# Fitting a Nanobody to an Alicyclobacillus Cupin

The surface this nanobody covers on its target, a cupin domain protein from Alicyclobacillus, consists of largely nonpolar strands beside a helix, bordered by loops with polar and charged side chains. All structures and binding outcomes here are computed, and none is measured.

Target sequence: MSESYFATSVAWDGRADYDPVFTQLEQLQGFTAAEGVKLHPLFTQNMTLSYATLTPGSVVPMHQHPEEQLSIVLQGRLVFEVGHRREEVGPGGVVAIPGNVPHQVTAGPEPCTVVDVFAPPREGFRVLLAQAEAQAEASAEGRD

Starting nanobody: EVQLVESGGGLVQAGGSLRLSCVASGITNGAFLMAWYRQPPGNERDWVATIDADETEYADSVKGRFTVSRDNAKNTLYLQMNSLEPEDTATYYCWDFWNDIWGQGTLVTVSS

Predicted starting complex, target first:
Amino acid sequence: MSESYFATSVAWDGRADYDPVFTQLEQLQGFTAAEGVKLHPLFTQNMTLSYATLTPGSVVPMHQHPEEQLSIVLQGRLVFEVGHRREEVGPGGVVAIPGNVPHQVTAGPEPCTVVDVFAPPREGFRVLLAQAEAQAEASAEGRD
Amino acid sequence: EVQLVESGGGLVQAGGSLRLSCVASGITNGAFLMAWYRQPPGNERDWVATIDADETEYADSVKGRFTVSRDNAKNTLYLQMNSLEPEDTATYYCWDFWNDIWGQGTLVTVSS
Repeated sequence: MSESYFATSVAWDGRADYDPVFTQLEQLQGFTAAEGVKLHPLFTQNMTLSYATLTPGSVVPMHQHPEEQLSIVLQGRLVFEVGHRREEVGPGGVVAIPGNVPHQVTAGPEPCTVVDVFAPPREGFRVLLAQAEAQAEASAEGRD
Repeated sequence: EVQLVESGGGLVQAGGSLRLSCVASGITNGAFLMAWYRQPPGNERDWVATIDADETEYADSVKGRFTVSRDNAKNTLYLQMNSLEPEDTATYYCWDFWNDIWGQGTLVTVSS
């Protein structure tokens, strides 16, 4: 290589398309997406991150979407069915799921946590998160 | 190939009732998380109701007047709308969360 991979004199003009976010996965607001499955999304301009918590034996039903997906297992063991492949994946495992490939995930006998990343953003997560936030605000203001 | 087709919309007087249907077809049927949304003329799409298996949730503006239900044998989601008000005028859409698929919508017009 005749050139450095990293630029040595790049100036940043102080602009960003959104404010940087520093948070914890467990602090993200979530919604229930199936029995035993809660999703906690974080959106950026071009991606959606989702922290998923799965109770033992719970199932993310077979589905597909145009957004490609990375799944990173943090805790527990899960069976991923992706297209025609079926594999059990444990902590530190990564699954890359191409767009429009059907997939299903089944949690094993222990609680599981997974981080999913989608590109481009999954609009369906944004819709349900907005509803969950509105319900939380309404409850706080209503002072039942 | 999952497809959603809404029907049952039309013109109804205030105080009246309508029942909307959403028929799902394809390998993944309507047994999953589904919802009804509506888009009033000139406005953004608003959430109406959600069903996950037998658990249901409703927007405050329709609670007590609208009921969502599902017939898994027919792969059909229903929205029973009672005590309709002019503010309920909108195009109503069904939505499948996991597949992120919308129907084309059915127009409901409530006249005063």

Residues are numbered sequentially along each chain, without an antibody numbering scheme. Target residues are labelled as such, and all others belong to the nanobody. Each variant is compared with its parent, the best design so far.

## CDR3 and its neighbors

The first variant changes Phe32 to Trp in CDR1, with Asn99 to Ile and Asp100 to Ser in CDR3. Phe32 rests on target Pro61. Asn99 contacts target His63 and hydrogen-bonds to the backbone of target Gln64, while Asp100 lies near the like-charged target Glu67. Under these replacements, predicted affinity falls sharply. No reliable pose emerges, so the cause is uncertain, although isoleucine cannot form side-chain hydrogen bonds.

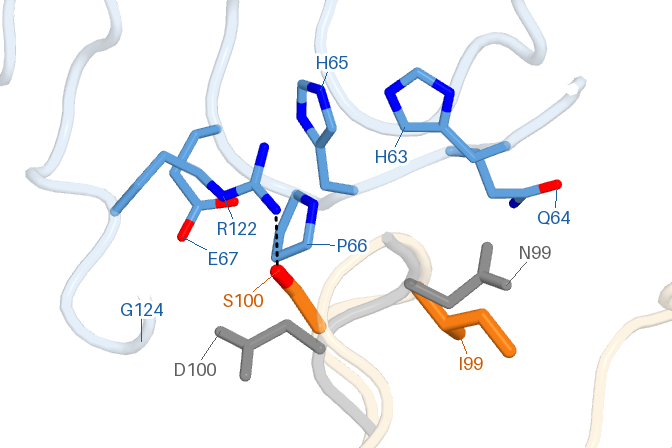
Asp100 to Ser and Asn99 to Ile near target His63, Gln64 and Glu67, with old side chains gray, new ones orange and target residues blue. These views use one predicted model apiece and draw its polar contacts as dashes; the text goes by what most predictions agree on, which may be fewer bonds.

The next variant combines Leu33 to Ala, Phe97 to Leu and Asn99 to Ser. Leu33, in CDR1, touches target Ala33 and Leu128, and Phe97 sits among target Phe31, Ala33, Leu39, Gly124, Phe125 and Leu128. Versus the parent, this variant is predicted to be the weaker binder. The new alanine and serine only graze the target, and Leu97 does not reach target Leu39 or Gly124. Reduced packing and the lost Asn99 hydrogen bond may both contribute.

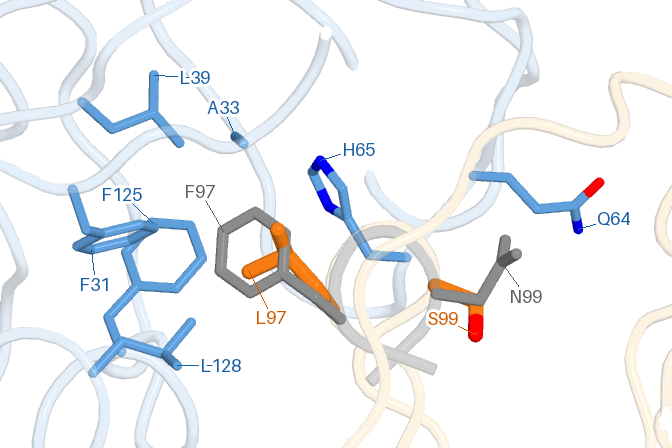
Phe97 to Leu and Asn99 to Ser, with target Phe31, Leu39, Gln64 and Leu128.

Phe32 to Trp is now joined by Asp52 to Val and Trp98 to Ile. Asp52, in CDR2, skims target residues 33 to 35. Trp98 lies against target Ala33, Leu39, Val60, Pro61 and His63, and hydrogen-bonds to the backbone of target Ala33. The predicted binding verdict is strongly unfavorable. The complex cannot be modelled confidently; removal of the broad indole ring is one plausible cause.

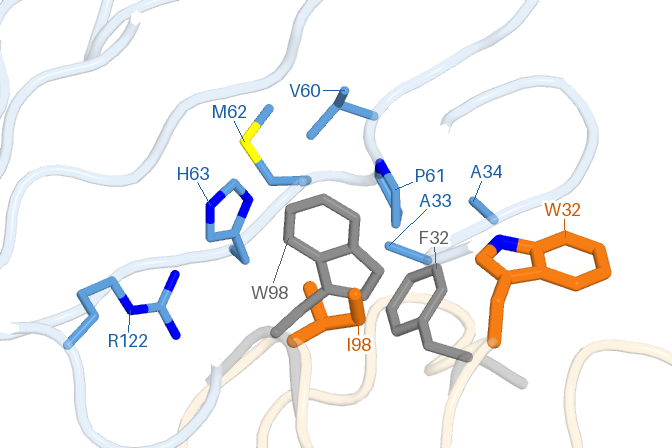
Trp98 to Ile and Phe32 to Trp, laid onto the parent's pose beside target Ala33, Pro61 and His63.

## CDR1 and CDR2 around the central contacts

Another variant changes Phe32 to Val, Thr50 to Leu and Asp52 to Thr. Phe32 contacts target Pro61, whereas Thr50 only brushes target Gln131 and Asp52 is similarly peripheral. Under this combination, predicted affinity goes up, and the variant becomes the parent. Val32 meets target Ala34, Leu50 reaches target Leu128, and Trp98 adds target Val37, while Thr52 makes no lasting contact. A better nonpolar fit seems likely, though no single replacement can be credited.

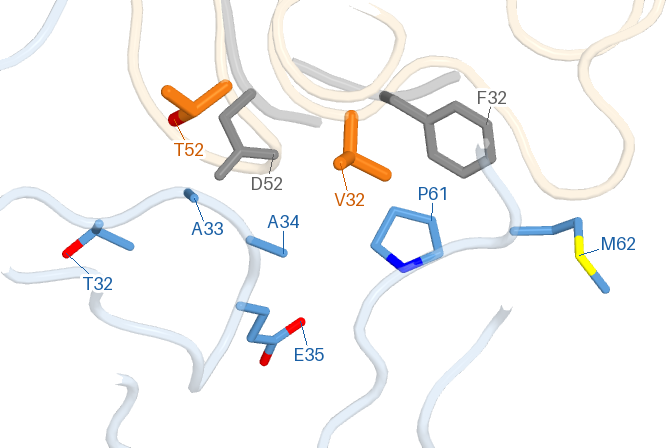
Phe32 to Val and Asp52 to Thr, with target Ala34, Glu35 and Pro61.

The new parent receives Asn29 to Phe, Trp95 to Ile and Asp100 to His. Asn29 hydrogen-bonds to target Gln104, Trp95 covers Gly124 and Leu128 of the target helix, and Asp100 remains near target Glu67. This variant is expected to be much the weaker binder. It has no dependable pose, so lost helix coverage or hydrogen bonding is only a possible explanation.

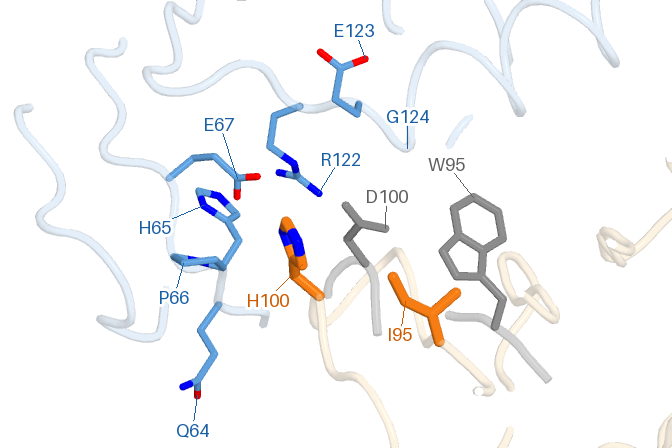
Asp100 to His and Trp95 to Ile, with target Glu67, Arg122 and Gly124.

Gly30 to Asn alters a CDR1 residue with no persistent target contact. The computed verdict is neutral, and the parent is kept. Asn30 also fails to engage the target, which probably explains the indifference.

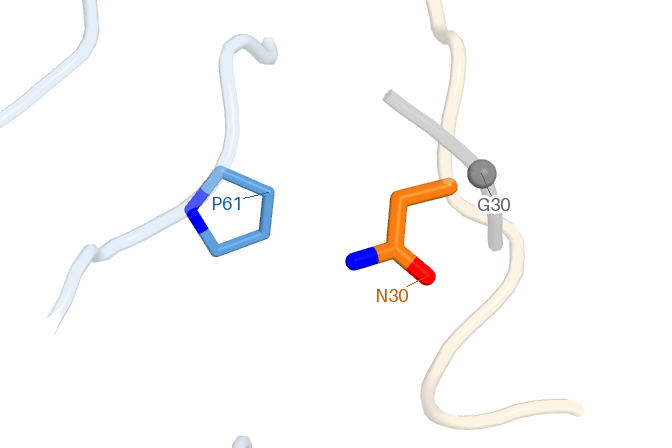
Gly30 to Asn, with target Pro61.

Leu33 to Phe, Phe97 to Leu and Asp100 to Glu change two residues that touch target Ala33 and Leu128, plus the acid near target Glu67. Predicted affinity holds about steady, and the parent stays. Phe33 keeps both partners, and Leu97 packs only against the target helix. Glu100 forms a salt bridge with target Arg122 and hydrogen bonds to the backbone of target Glu123 and Gly124, but remains near target Glu67. Losses elsewhere, including the Trp98 hydrogen bond to target Ala33, may cancel these gains.

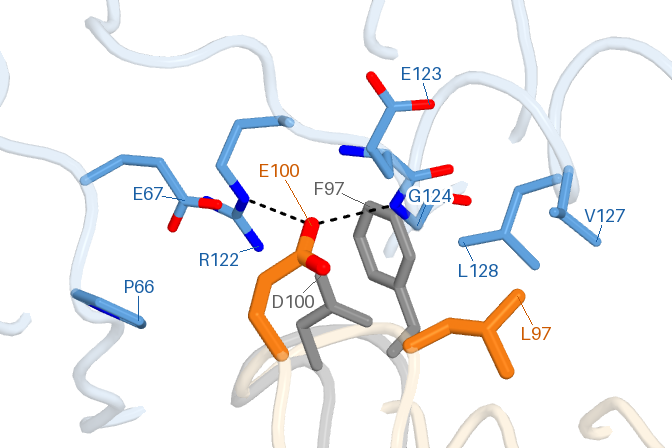
Phe97 to Leu and Asp100 to Glu, with target Glu67, Arg122, Gly124 and Leu128.

Next come Leu33 to Glu, Glu57 to Asp and Trp98 to Arg. Leu33 and Trp98 cover mostly nonpolar surface around target Ala33, while Glu57 in CDR2 scarcely reaches target Gln135. Versus the parent, the variant is predicted to bind far more weakly. No convincing pose results, perhaps because burying charges on this surface carries a high desolvation cost.

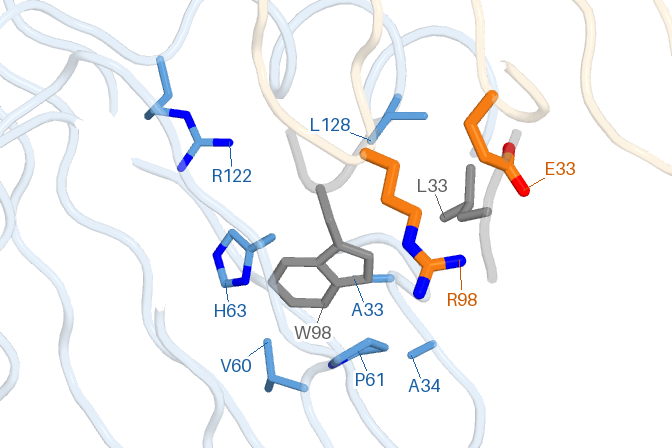
Trp98 to Arg and Leu33 to Glu, with target Ala33, Val60, Pro61 and Leu128.

## The target strands and adjoining surface

Thr52 to Val exchanges a hydroxyl for a methyl group on a residue lacking stable target contact. The predicted verdict is favorable, and Val52 is carried forward. It lies against target Thr32, Ala33 and Ala34, although Trp98 gives up target Val37. Because threonine and valine are nearly the same shape, the gain probably reflects a better match to the strand's small, methyl-bearing side chains.

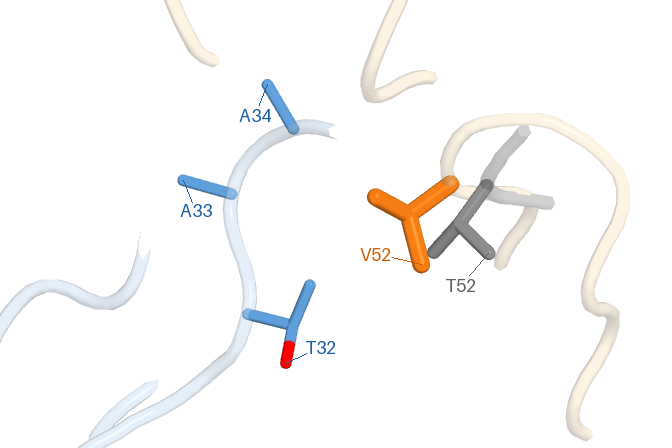
Thr52 to Val, with target Thr32, Ala33 and Ala34.

Leu33 to Asn, Trp98 to Arg and Asp100 to Asn revisit two neighbors of target Ala33 and the acid near target Glu67. Under these replacements, modelled affinity drops steeply. There is no trustworthy pose to inspect, but lost nonpolar packing may outweigh any relief of charge repulsion.

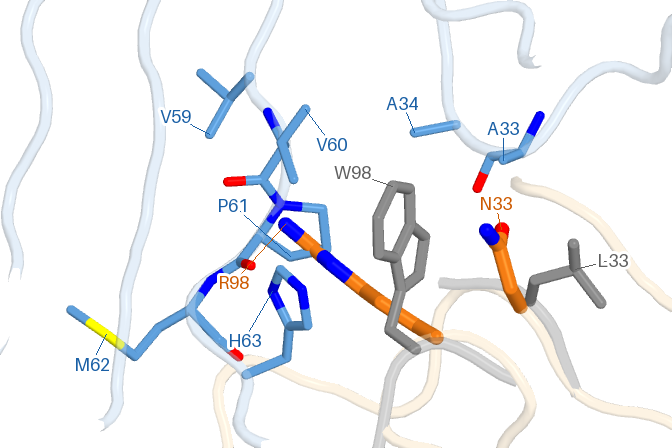
Trp98 to Arg and Leu33 to Asn, laid onto the parent's pose beside target Ala33, Val60 and His63.

Within CDR2, a variant combines Val52 to His, Glu55 to Arg and Glu57 to Asn. Val52 covers target residues 32 to 34, Glu55 has no regular partner, and Glu57 grazes target Gln135. This is predicted to be about as good a binder as the parent, which is retained. His52 hydrogen-bonds to the backbone of target Thr32 and Ala33, while Val32 loses target Ala34 and Pro61, among other shifts. The gains and losses apparently balance.

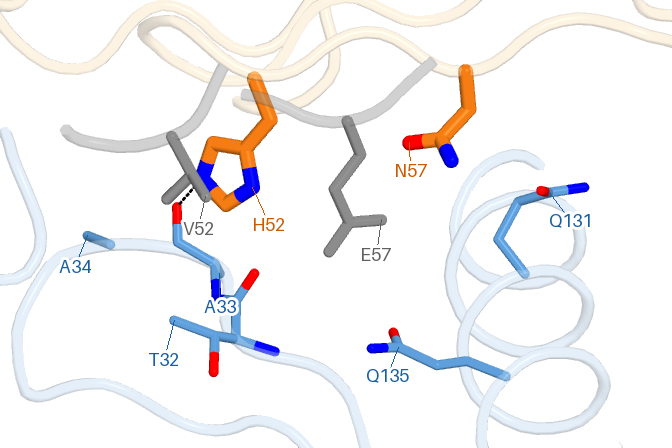
Val52 to His and Glu57 to Asn, with target Thr32, Ala33, Gln131 and Gln135.

Gly30 to Leu, Val52 to Met and Asp100 to Tyr follow. In this parent Gly30 lightly touches target Pro61 and Met62, Val52 lies on the target strand, and Asp100 is near target Glu67. The computed verdict is strongly unfavorable. Leu30 finds no steady partner, Met52 keeps the strand contacts, and Tyr100 meets target residues 122 to 124 as Phe97 loses target Gly124. These contacts do not explain so large a decline.

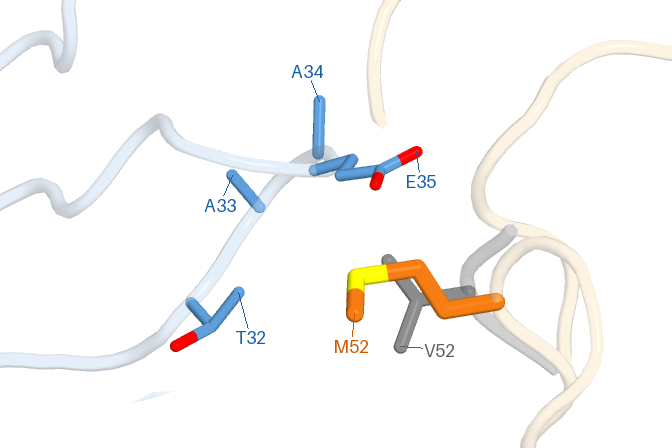
Val52 to Met, with target Thr32, Ala33, Ala34 and Glu35.

## Around the target's Pro61 loop

Val32 to Phe, Trp95 to Phe and Trp98 to Glu are tested together. Val32 and Trp98 both touch target Pro61, and Trp95 rests on the target helix. Predicted affinity goes down greatly, and the nanobody cannot be placed with confidence. A carboxylate is presumably a poor substitute for the Trp98 ring, though the other replacements may contribute.

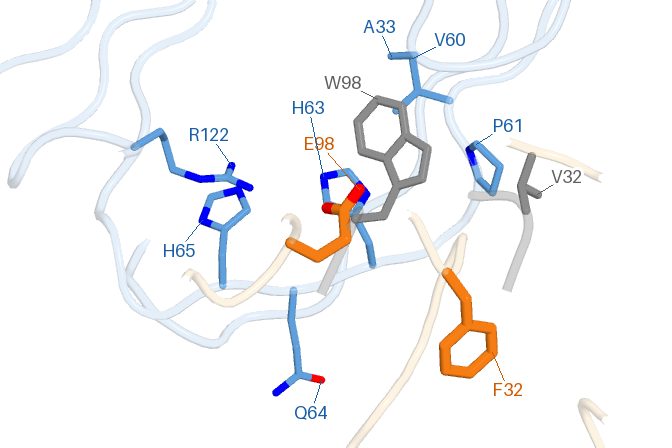
Trp98 to Glu and Val32 to Phe, with target Ala33, Val60, Pro61 and His63.

A CDR1 variant changes Asn29 to Ala, Gly30 to Asn and Ala31 to Leu. Asn29 and Gly30 only brush the target loop at Pro61, and Ala31 has no consistent contact. This variant is predicted to be the stronger binder and becomes the parent. Asn30 now rests on target Pro61 and hydrogen-bonds to the backbone of target Met62. The unchanged Thr28 gains target Met62 and His63 and a hydrogen bond to target Gln64, while Tyr37 loses target Val127 and Phe97 loses target Ala33. Ala29 and Leu31 make no steady contacts. Since Asn30 alone is neutral in an earlier parent, its new neighbors may help by reshaping CDR1.

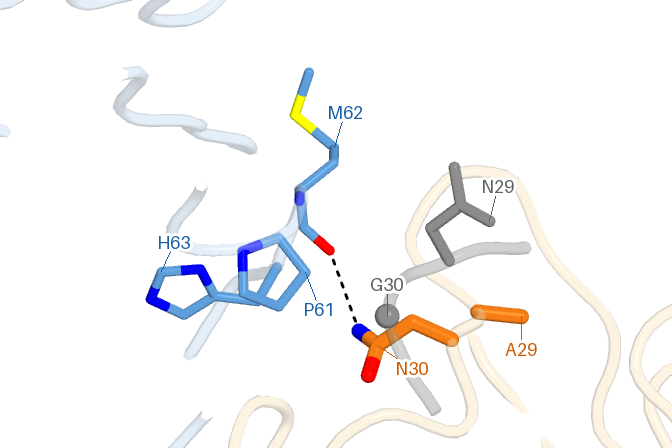
Gly30 to Asn and Asn29 to Ala, with target Pro61, Met62 and His63.

Trp98 to Ser changes only the residue that spans target Ala33, Leu39, Val60, Pro61 and His63. The predicted verdict is strongly unfavorable, with no credible pose. This replacement isolates the importance of Trp98: serine is probably too small to bridge the strands and loop, and the earlier isoleucine, arginine and glutamate likewise lack its aromatic face.

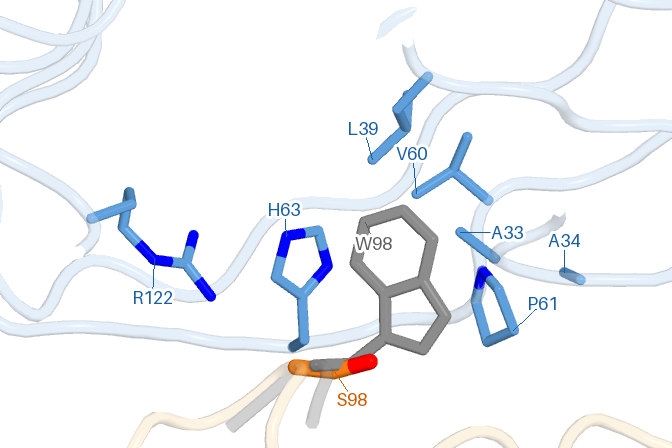
Trp98 to Ser, with target Ala33, Leu39, Val60, Pro61 and His63.

Thr28 to Tyr is combined with Val52 to Met and Asp100 to Gln. Thr28 touches target Met62, His63 and Pro102 and hydrogen-bonds to target Gln64. Val52 contacts target Thr32 and Ala33, and Asp100 still neighbors target Glu67. Under these replacements, expected affinity goes down. Met52 adds target Ala34 and Gln100 reaches target His65 and Arg122. However, Tyr28 loses target His63 and the hydrogen bond, and Trp98 loses its backbone hydrogen bond to target Arg122. The missing bonds may outweigh the added packing.

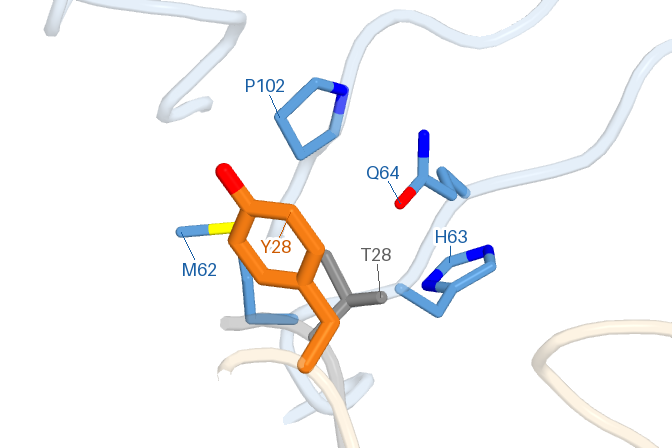
Thr28 to Tyr, with target Met62, His63, Gln64 and Pro102.

## The whole interface

The best design carries Asn29 to Ala, Gly30 to Asn, Ala31 to Leu, Phe32 to Val, Thr50 to Leu and Asp52 to Val. It has a confidently modelled interface and is predicted to bind far better than the starting nanobody.

Its sequence: EVQLVESGGGLVQAGGSLRLSCVASGITANLVLMAWYRQPPGNERDWVALIVADETEYADSVKGRFTVSRDNAKNTLYLQMNSLEPEDTATYYCWDFWNDIWGQGTLVTVSS

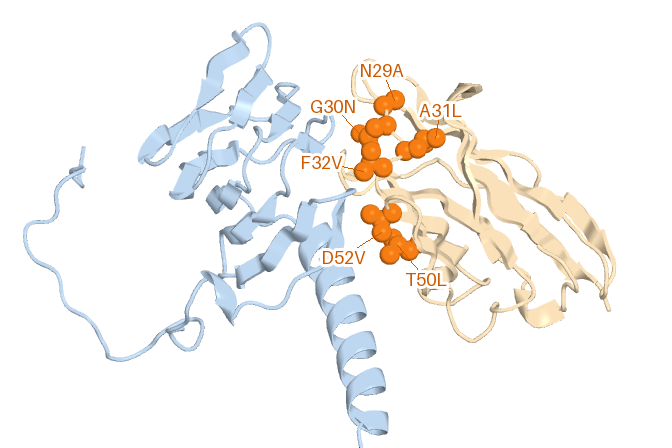
The final complex, with the target pale blue, the nanobody pale orange and side chains that differ from the start as orange spheres.

The predictions favor an aromatic CDR3 core: Trp95 on the target helix, Phe97 between helix and strands, and above all Trp98 between strands and loop. Leucine at 97 is tolerated in one combination but brings no gain. Around this core they favor nonpolar side chains, with valine at 32 and 52 and leucine, or possibly phenylalanine, at 33. Leu50 belongs to a favorable combination but has no firm contact in the final model. Along target residues 61 to 64, the preferred design uses the small hydrogen-bonding residues Thr28 and Asn30.

The predictions argue most clearly against replacing Trp98. Small or polar residues at 33, tryptophan at 32, methionine at 52 and replacements at 95 or 99 also appear only in poorer variants, though always alongside other changes. No variant that replaces Asp100 improves on its parent, so the nearby like charge is not in itself a reason to change it.